Scientist: How does a nanobody grip a site made largely of polar side chains and loop backbone, with few greasy groups to bury? The target is a bacterial Xcc1710-like domain-containing protein.

Target sequence: MKFILDDNNSGHAIQNYGAFEITISGKVYRESLVIMPERIIPEWRPARFQELKQEDFAQLASLTPEIVVLGTGSKQHFPDHQLIRPLLEHQIGLEVMATDAACRTYNILMSEGRRVAAALIMIGE

Starting nanobody: EVQLVESGGGLVQAGGSLRLSCAASGRTNSIAIMGWFRQAPGKERTFVARILWKGGITYYADSVKGRFTISRDNAKNTVYLQMNSLKPEDTAIYYCAAMQLNEEKLITNYWGQGTQVTVSS

Backbone model:
Amino acid sequence: MKFILDDNNSGHAIQNYGAFEITISGKVYRESLVIMPERIIPEWRPARFQELKQEDFAQLASLTPEIVVLGTGSKQHFPDHQLIRPLLEHQIGLEVMATDAACRTYNILMSEGRRVAAALIMIGE
Amino acid sequence: EVQLVESGGGLVQAGGSLRLSCAASGRTNSIAIMGWFRQAPGKERTFVARILWKGGITYYADSVKGRFTISRDNAKNTVYLQMNSLKPEDTAIYYCAAMQLNEEKLITNYWGQGTQVTVSS
């Protein structure tokens, strides 16, 4: 699936979430995604926390946010330190939490004008 | 529970100016962002400008930077779009939008009915 590239900084925001779904700007997403105020990446590679690789964090670093909010699904799980090195090397902050909290945190940070990227793994069954 | 009413649209010659207004009413105390979108004939609705309710940080589409200015009057719960150096390609229905951050920290989007802006050559 194509990435959705936002050329207008339109302020994407999360309207709802539930099991295997997140609603953004009227559209329902059912796979892991990355949301920023200016763009959405609708098919983020890791479907589950255990699938995270360093390359996934390198991808997030390449988006040049000031802070990443990682939603790890139904429960909070902390990635191994070596996985997050690309964020550390670029001085990008990381907050890790369950995906429901990540959605709420993203909305707050976006509403405050922060350059946030939320990487969201779906809440499972 | 938030109503948005646009005004100020009309017909103007290229190079001219218009000022759009959008008044918000209802449960306005949790509005976090207000902004403008536009829809040209046969096209999809596209972003124009937005302003954060707190702090007043503004964002613009590249196509309008330097020509359009968004501003707010918090006492009146109103945002404005000052449109200068108008071009025929700015012809569109302009929609006011608001993002309400509710008590559960989720966003509800509200839209106005739109106001027509027509720029003649």

Colleague: The structures and binding effects I describe are a model's predictions, presumably reasonable guesses but never measurements. Numbering runs sequentially along each chain, without an antibody scheme, and every swap is in the binder.

Scientist: How do serine in place of Tyr59 and aspartate in place of Asn109 change binding?

Colleague: They erode predicted binding sharply. In CDR3, Asp109 gains a hydrogen bond to target Gln15, but in CDR2, Ser59 gives up tyrosine's packing against target Asn9. The binder shifts, and its Phe47 and Arg50 also lose contacts with that target loop. The start remains the running best.

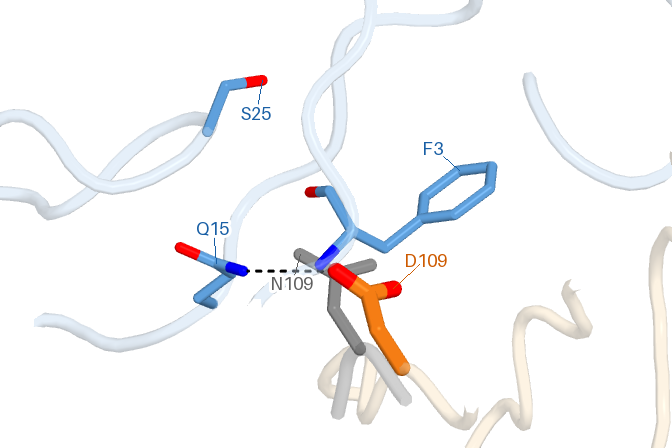
Aspartate in place of Asn109 near target Gln15 and Ser25, with the old side chain gray, the new orange and target residues blue. In every panel, a dashed line is a polar contact in that particular model; the description keeps to bonds found in a majority of the models.

Scientist: What do asparagine in place of Leu52 and arginine in place of Glu104 do to affinity?

Colleague: They leave predicted affinity about level. In CDR2, Asn52 turns a glancing contact into hydrogen bonds with the backbone of target Met110 and Ser111, while the new CDR3 arginine only brushes the target. Those bonds may merely repay the cost of shedding water. Neither swap is kept.

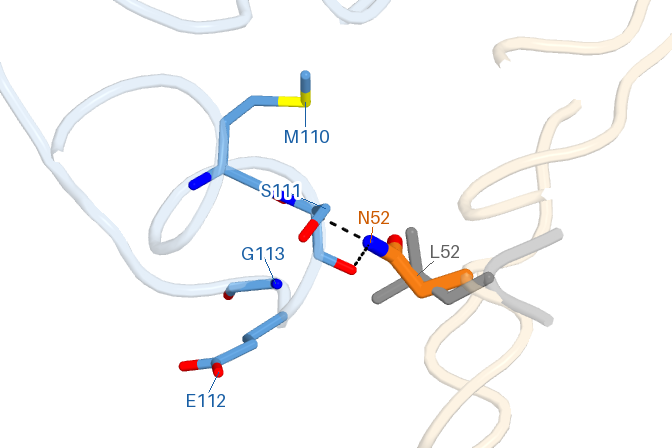
Asparagine in place of Leu52, with target Met110 through Gly113.

Scientist: Explain what threonine in place of Leu52 and methionine in place of Ile107 do.

Colleague: They enhance modelled binding, and both enter the running best. Thr52 stays peripheral. In CDR3, Met107 preserves isoleucine's packing against target Ala13 and Asn107 and its backbone hydrogen bond with target Ile14. Binder Ile33 and Met99 gain packing against target Ser111 and Met110, respectively, though binder Arg50 leaves target Ser10. A closer fit against the helix may explain it, but neither swap can take sole credit.

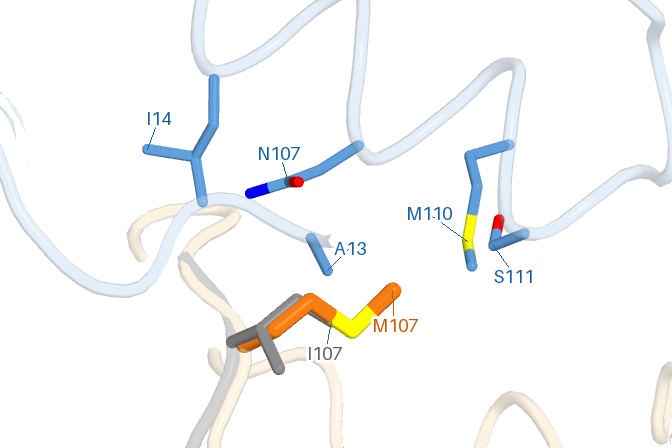
Methionine in place of Ile107, with target Ala13, Ile14 and Asn107.

Scientist: Would you keep or drop serine in place of Leu106?

Colleague: Drop it; predicted binding suffers badly. This CDR3 leucine lies across the target strand at Gln15, Asn16 and Tyr17. Serine only skims the area, and the pose moves. Even polar residues offer carbon surface, which serine is probably too small to cover.

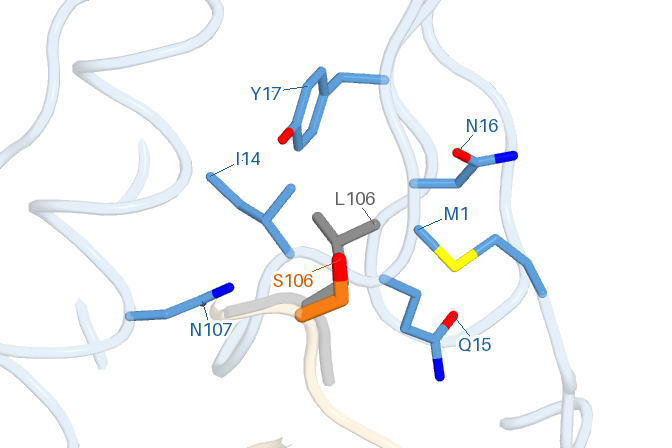
Serine in place of Leu106, with target Ile14 through Tyr17.

Scientist: Which binds more tightly, the running best or a variant with tyrosine in place of Arg50?

Colleague: The running best, by a wide predicted margin. Arg50 in CDR2 rests against target Gly11, whereas the tyrosine variant has no reliable placement. A rigid ring may fit this loop less well than a flexible chain.

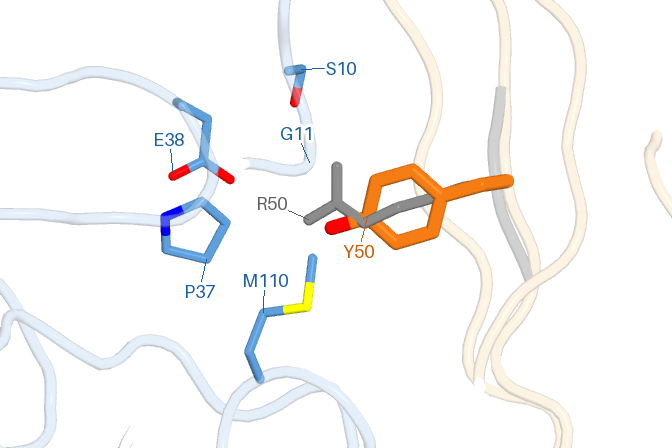
Tyrosine in place of Arg50, overlaid on the earlier pose, with target Ser10, Gly11 and Pro37.

Scientist: How does aspartate in place of Leu101 change binding?

Colleague: It erodes expected binding severely. Leu101 in CDR3 only grazes target Asn107 and Ser111, yet with aspartate no convincing complex emerges. Such light contacts don't explain the loss; an effect on the loop's shape is possible.

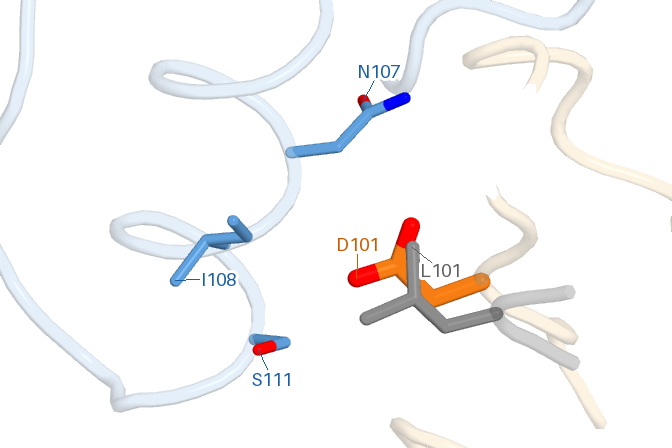
Aspartate in place of Leu101, overlaid on the earlier pose, with target Asn107, Ile108 and Ser111.

Scientist: What happens to affinity with lysine in place of Leu101 and asparagine in place of Leu106?

Colleague: Predicted affinity falls steeply, and the binder's position becomes uncertain. Both leucines turn polar, including the one covering the target strand. Lost hydrophobic surface is a plausible cause, though this round cannot divide the blame.

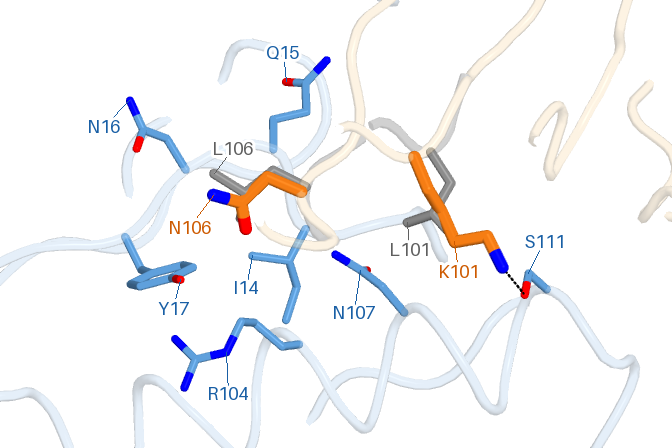
Lysine in place of Leu101 and asparagine in place of Leu106, with target Gln15, Tyr17 and Ser111.

Scientist: Explain the effect of lysine in place of Leu106 and aspartate in place of Met107.

Colleague: They greatly impair modelled binding, leaving no trustworthy pose. The old pair packs against the target strand and target Ala13 and Asn107. Putting charges there probably costs too much in lost hydration.

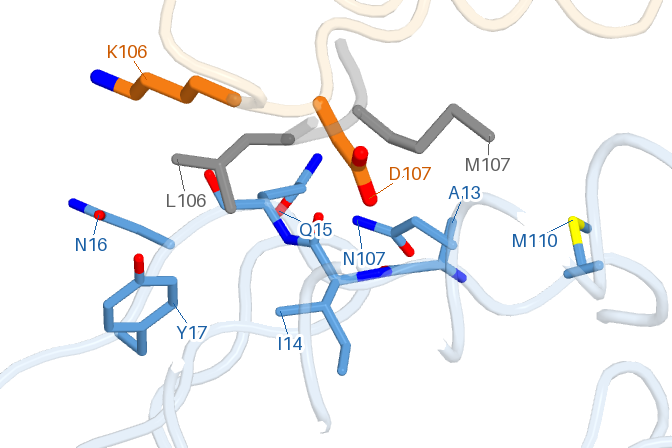
Lysine in place of Leu106 and aspartate in place of Met107, overlaid on the earlier pose, with target Ala13 through Tyr17.

Scientist: Would you keep histidine in place of Tyr59 together with phenylalanine in place of Met107?

Colleague: Drop them; computed binding suffers heavily. Neither residue at position 59 holds a steady contact here. Phe107 retains methionine's interactions and also reaches target Met110, so the contacts don't account for the decline.

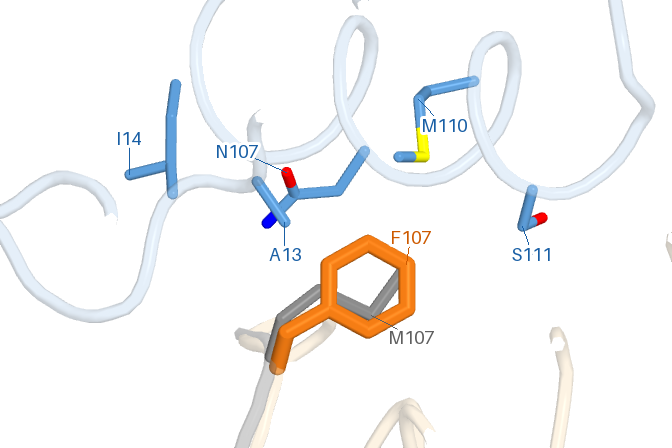
Phenylalanine in place of Met107, with target Ala13, Asn107 and Met110.

Scientist: Compare the running best with serine in place of Arg50 plus phenylalanine in place of Met99.

Colleague: The running best is predicted to bind far more tightly. Its Arg50 meets target Gly11, and its CDR3 Met99 meets target Ala13 and Met110, while the variant cannot be placed with confidence. Serine may lack the necessary reach, but the ring could contribute too.

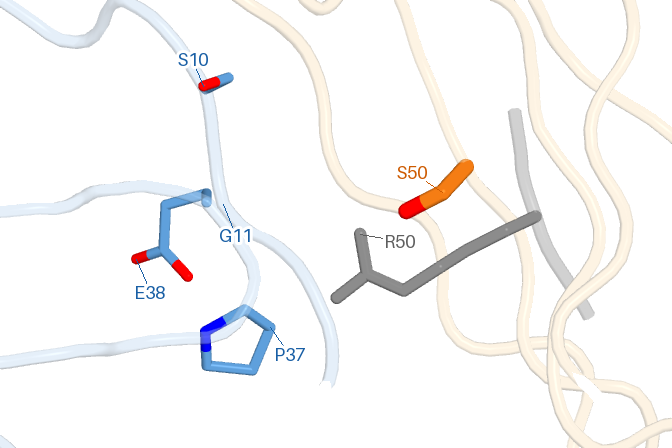
Serine in place of Arg50, with target Ser10, Gly11 and Pro37.

Scientist: How do glutamine in place of Lys105 and leucine in place of Met107 change things?

Colleague: They strongly erode predicted binding. In CDR3, Gln105 retains lysine's packing against target Arg104 and Ile108 and the bond from its backbone to target Asn107. Leu107 adds packing against target Met110 but loses the backbone hydrogen bond with target Ile14. That loss may matter, as may removing lysine's charge.

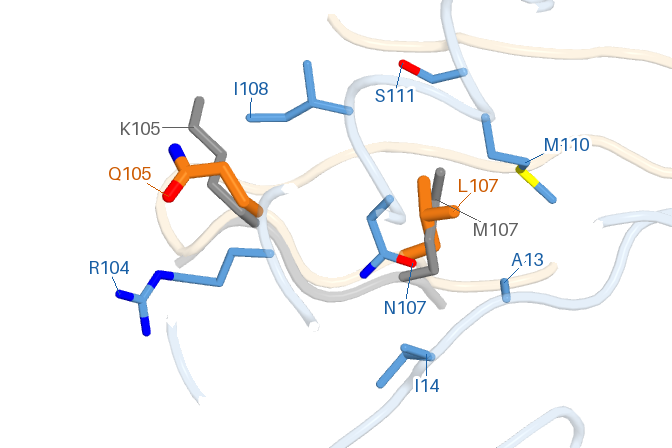
Glutamine in place of Lys105 and leucine in place of Met107, with target Ile14, Arg104 and Ile108.

Scientist: What does asparagine in place of Leu106 do to affinity on its own?

Colleague: It reduces predicted affinity. Asn106 holds target Gln15 but lets go of Asn16 and Tyr17, and new packing by binder Met99 and Met107 doesn't compensate. Asparagine is near leucine in size, which suggests that nonpolar character matters here too.

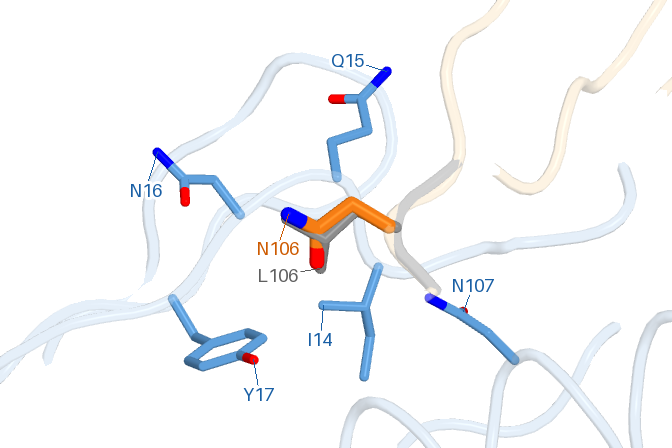
Asparagine in place of Leu106, with target Gln15, Asn16 and Tyr17.

Scientist: Explain what histidine in place of Met107 does.

Colleague: It impairs modelled binding severely, and no dependable arrangement appears. A stiff, polar ring may be a poor match for the space methionine fills beside target Ala13 and Asn107.

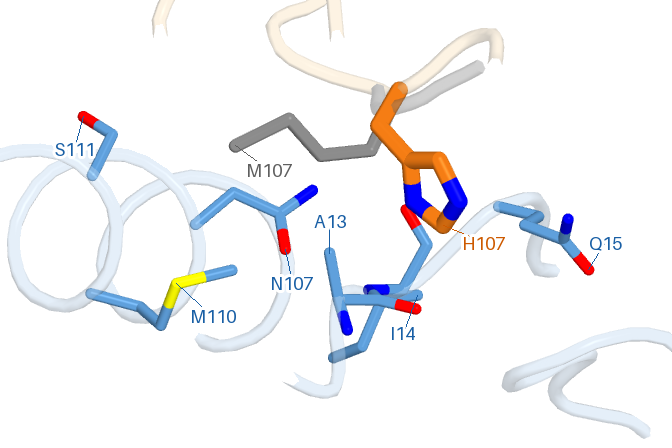
Histidine in place of Met107, with target Ala13, Ile14 and Asn107.

Scientist: Would you keep or drop tryptophan in place of Met99?

Colleague: Keep it; predicted binding improves, making this the running best. Methionine's packing against target Ala13 and Met110 gives way to tryptophan lying against target Gly11 and hydrogen bonding to its backbone. Binder Asn109 also gains a bond to target Gln15. Glycine leaves its backbone accessible, which probably suits a flat ring carrying an NH donor.

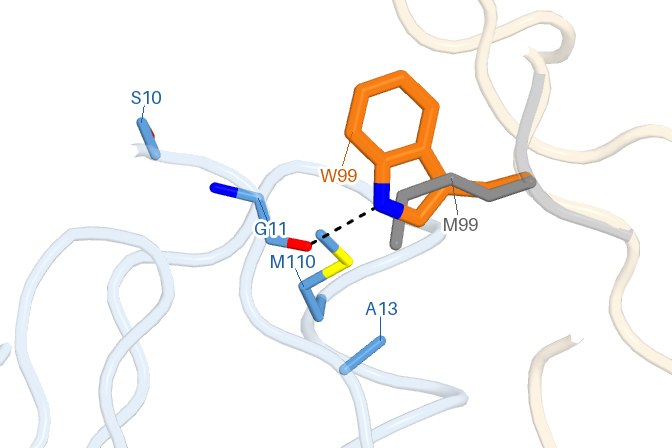
Tryptophan in place of Met99, with target Gly11, Ala13 and Met110.

Scientist: Which binds more tightly, that design or one with arginine in place of Ile57 and serine in place of Asn109?

Colleague: The running best does, in the prediction. In CDR2, Arg57 packs against target Gly113 as isoleucine does and adds a bond to its backbone, but the shorter Ser109 loses the bond to target Gln15. That loss may outweigh the gain, or arginine may carry its own cost.

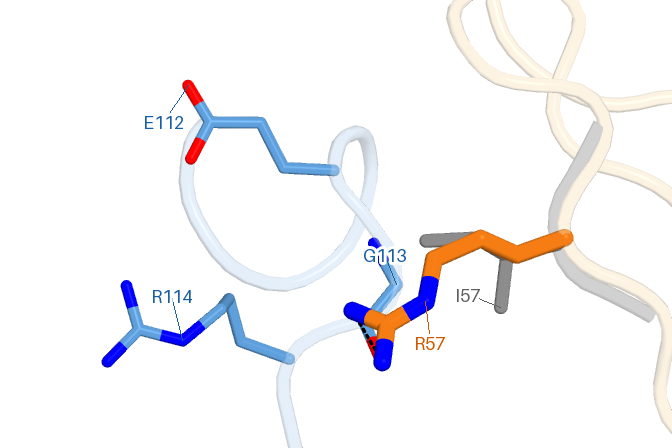
Arginine in place of Ile57, with target Glu112, Gly113 and Arg114.

Scientist: How do phenylalanine in place of Trp99 and methionine in place of Leu106 change binding?

Colleague: They erode expected binding. Met106 extends leucine's coverage to target Ile14, Cys103 and Arg104. However, Phe99 has no side-chain donor and hardly meets target Gly11, and binder Asn109 loses its bond to target Gln15. Broader packing apparently cannot replace those bonds.

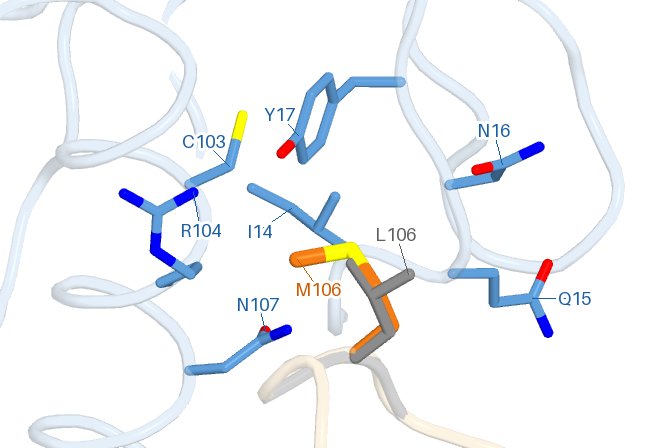
Methionine in place of Leu106, with target Ile14 through Tyr17, Cys103 and Arg104.

Scientist: What does lysine in place of Arg50 do to affinity?

Colleague: It greatly reduces predicted affinity, despite preserving the charge. Arginine now bonds to target Ser10 and rests against Gly11; lysine instead bonds to the backbone of target Ser10, Gly11 and Pro37. New packing appears elsewhere, but binder Ile33 leaves target Ser111, binder Phe47 leaves target Asn9, and binder Tyr59 loses its bond to target Gly113. Arginine's broad, flat tip may support a better overall fit.

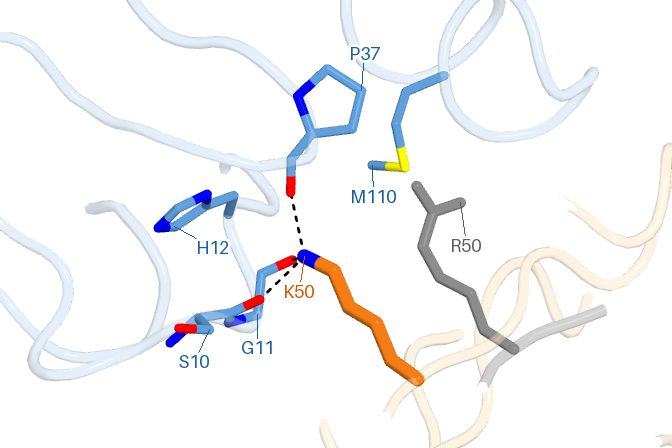
Lysine in place of Arg50, with target Ser10, Gly11 and Pro37.

Scientist: Which design comes out best overall?

Colleague: The one with threonine in place of Leu52, tryptophan in place of Met99 and methionine in place of Ile107. It is predicted to bind far better than the start, with a confidently modelled interface.

Its sequence: EVQLVESGGGLVQAGGSLRLSCAASGRTNSIAIMGWFRQAPGKERTFVARITWKGGITYYADSVKGRFTISRDNAKNTVYLQMNSLKPEDTAIYYCAAWQLNEEKLMTNYWGQGTQVTVSS

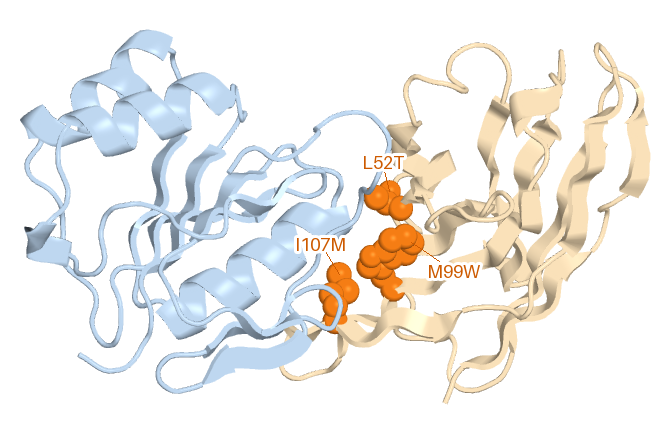
The final complex, with the target pale blue, the binder pale orange and side chains that differ from the start as orange spheres.

Scientist: So what does this target want from a binder?

Colleague: The predictions favor a CDR3 combining nonpolar packing with backbone hydrogen bonds. Leu106 covers the target strand, flexible Met107 pairs its backbone with target Ile14, and Lys105 lies against the target helix. Trp99 offers target Gly11 both a ring and a donor, while Asn109 bonds to target Gln15.

Outside CDR3, they favor arginine specifically at position 50, with framework Thr46 and Phe47 along target Asn8 to Ser10. Binder Ile33 meets the helix, and Ile57 and Tyr59 meet target Gly113. Thr52 and Met107 are supported only as a pair.

They argue against polar or charged replacements at binder positions 101, 106 and 107, though some of that evidence comes from paired swaps. They also caution against chasing extra contacts at the expense of those already holding the binder in place.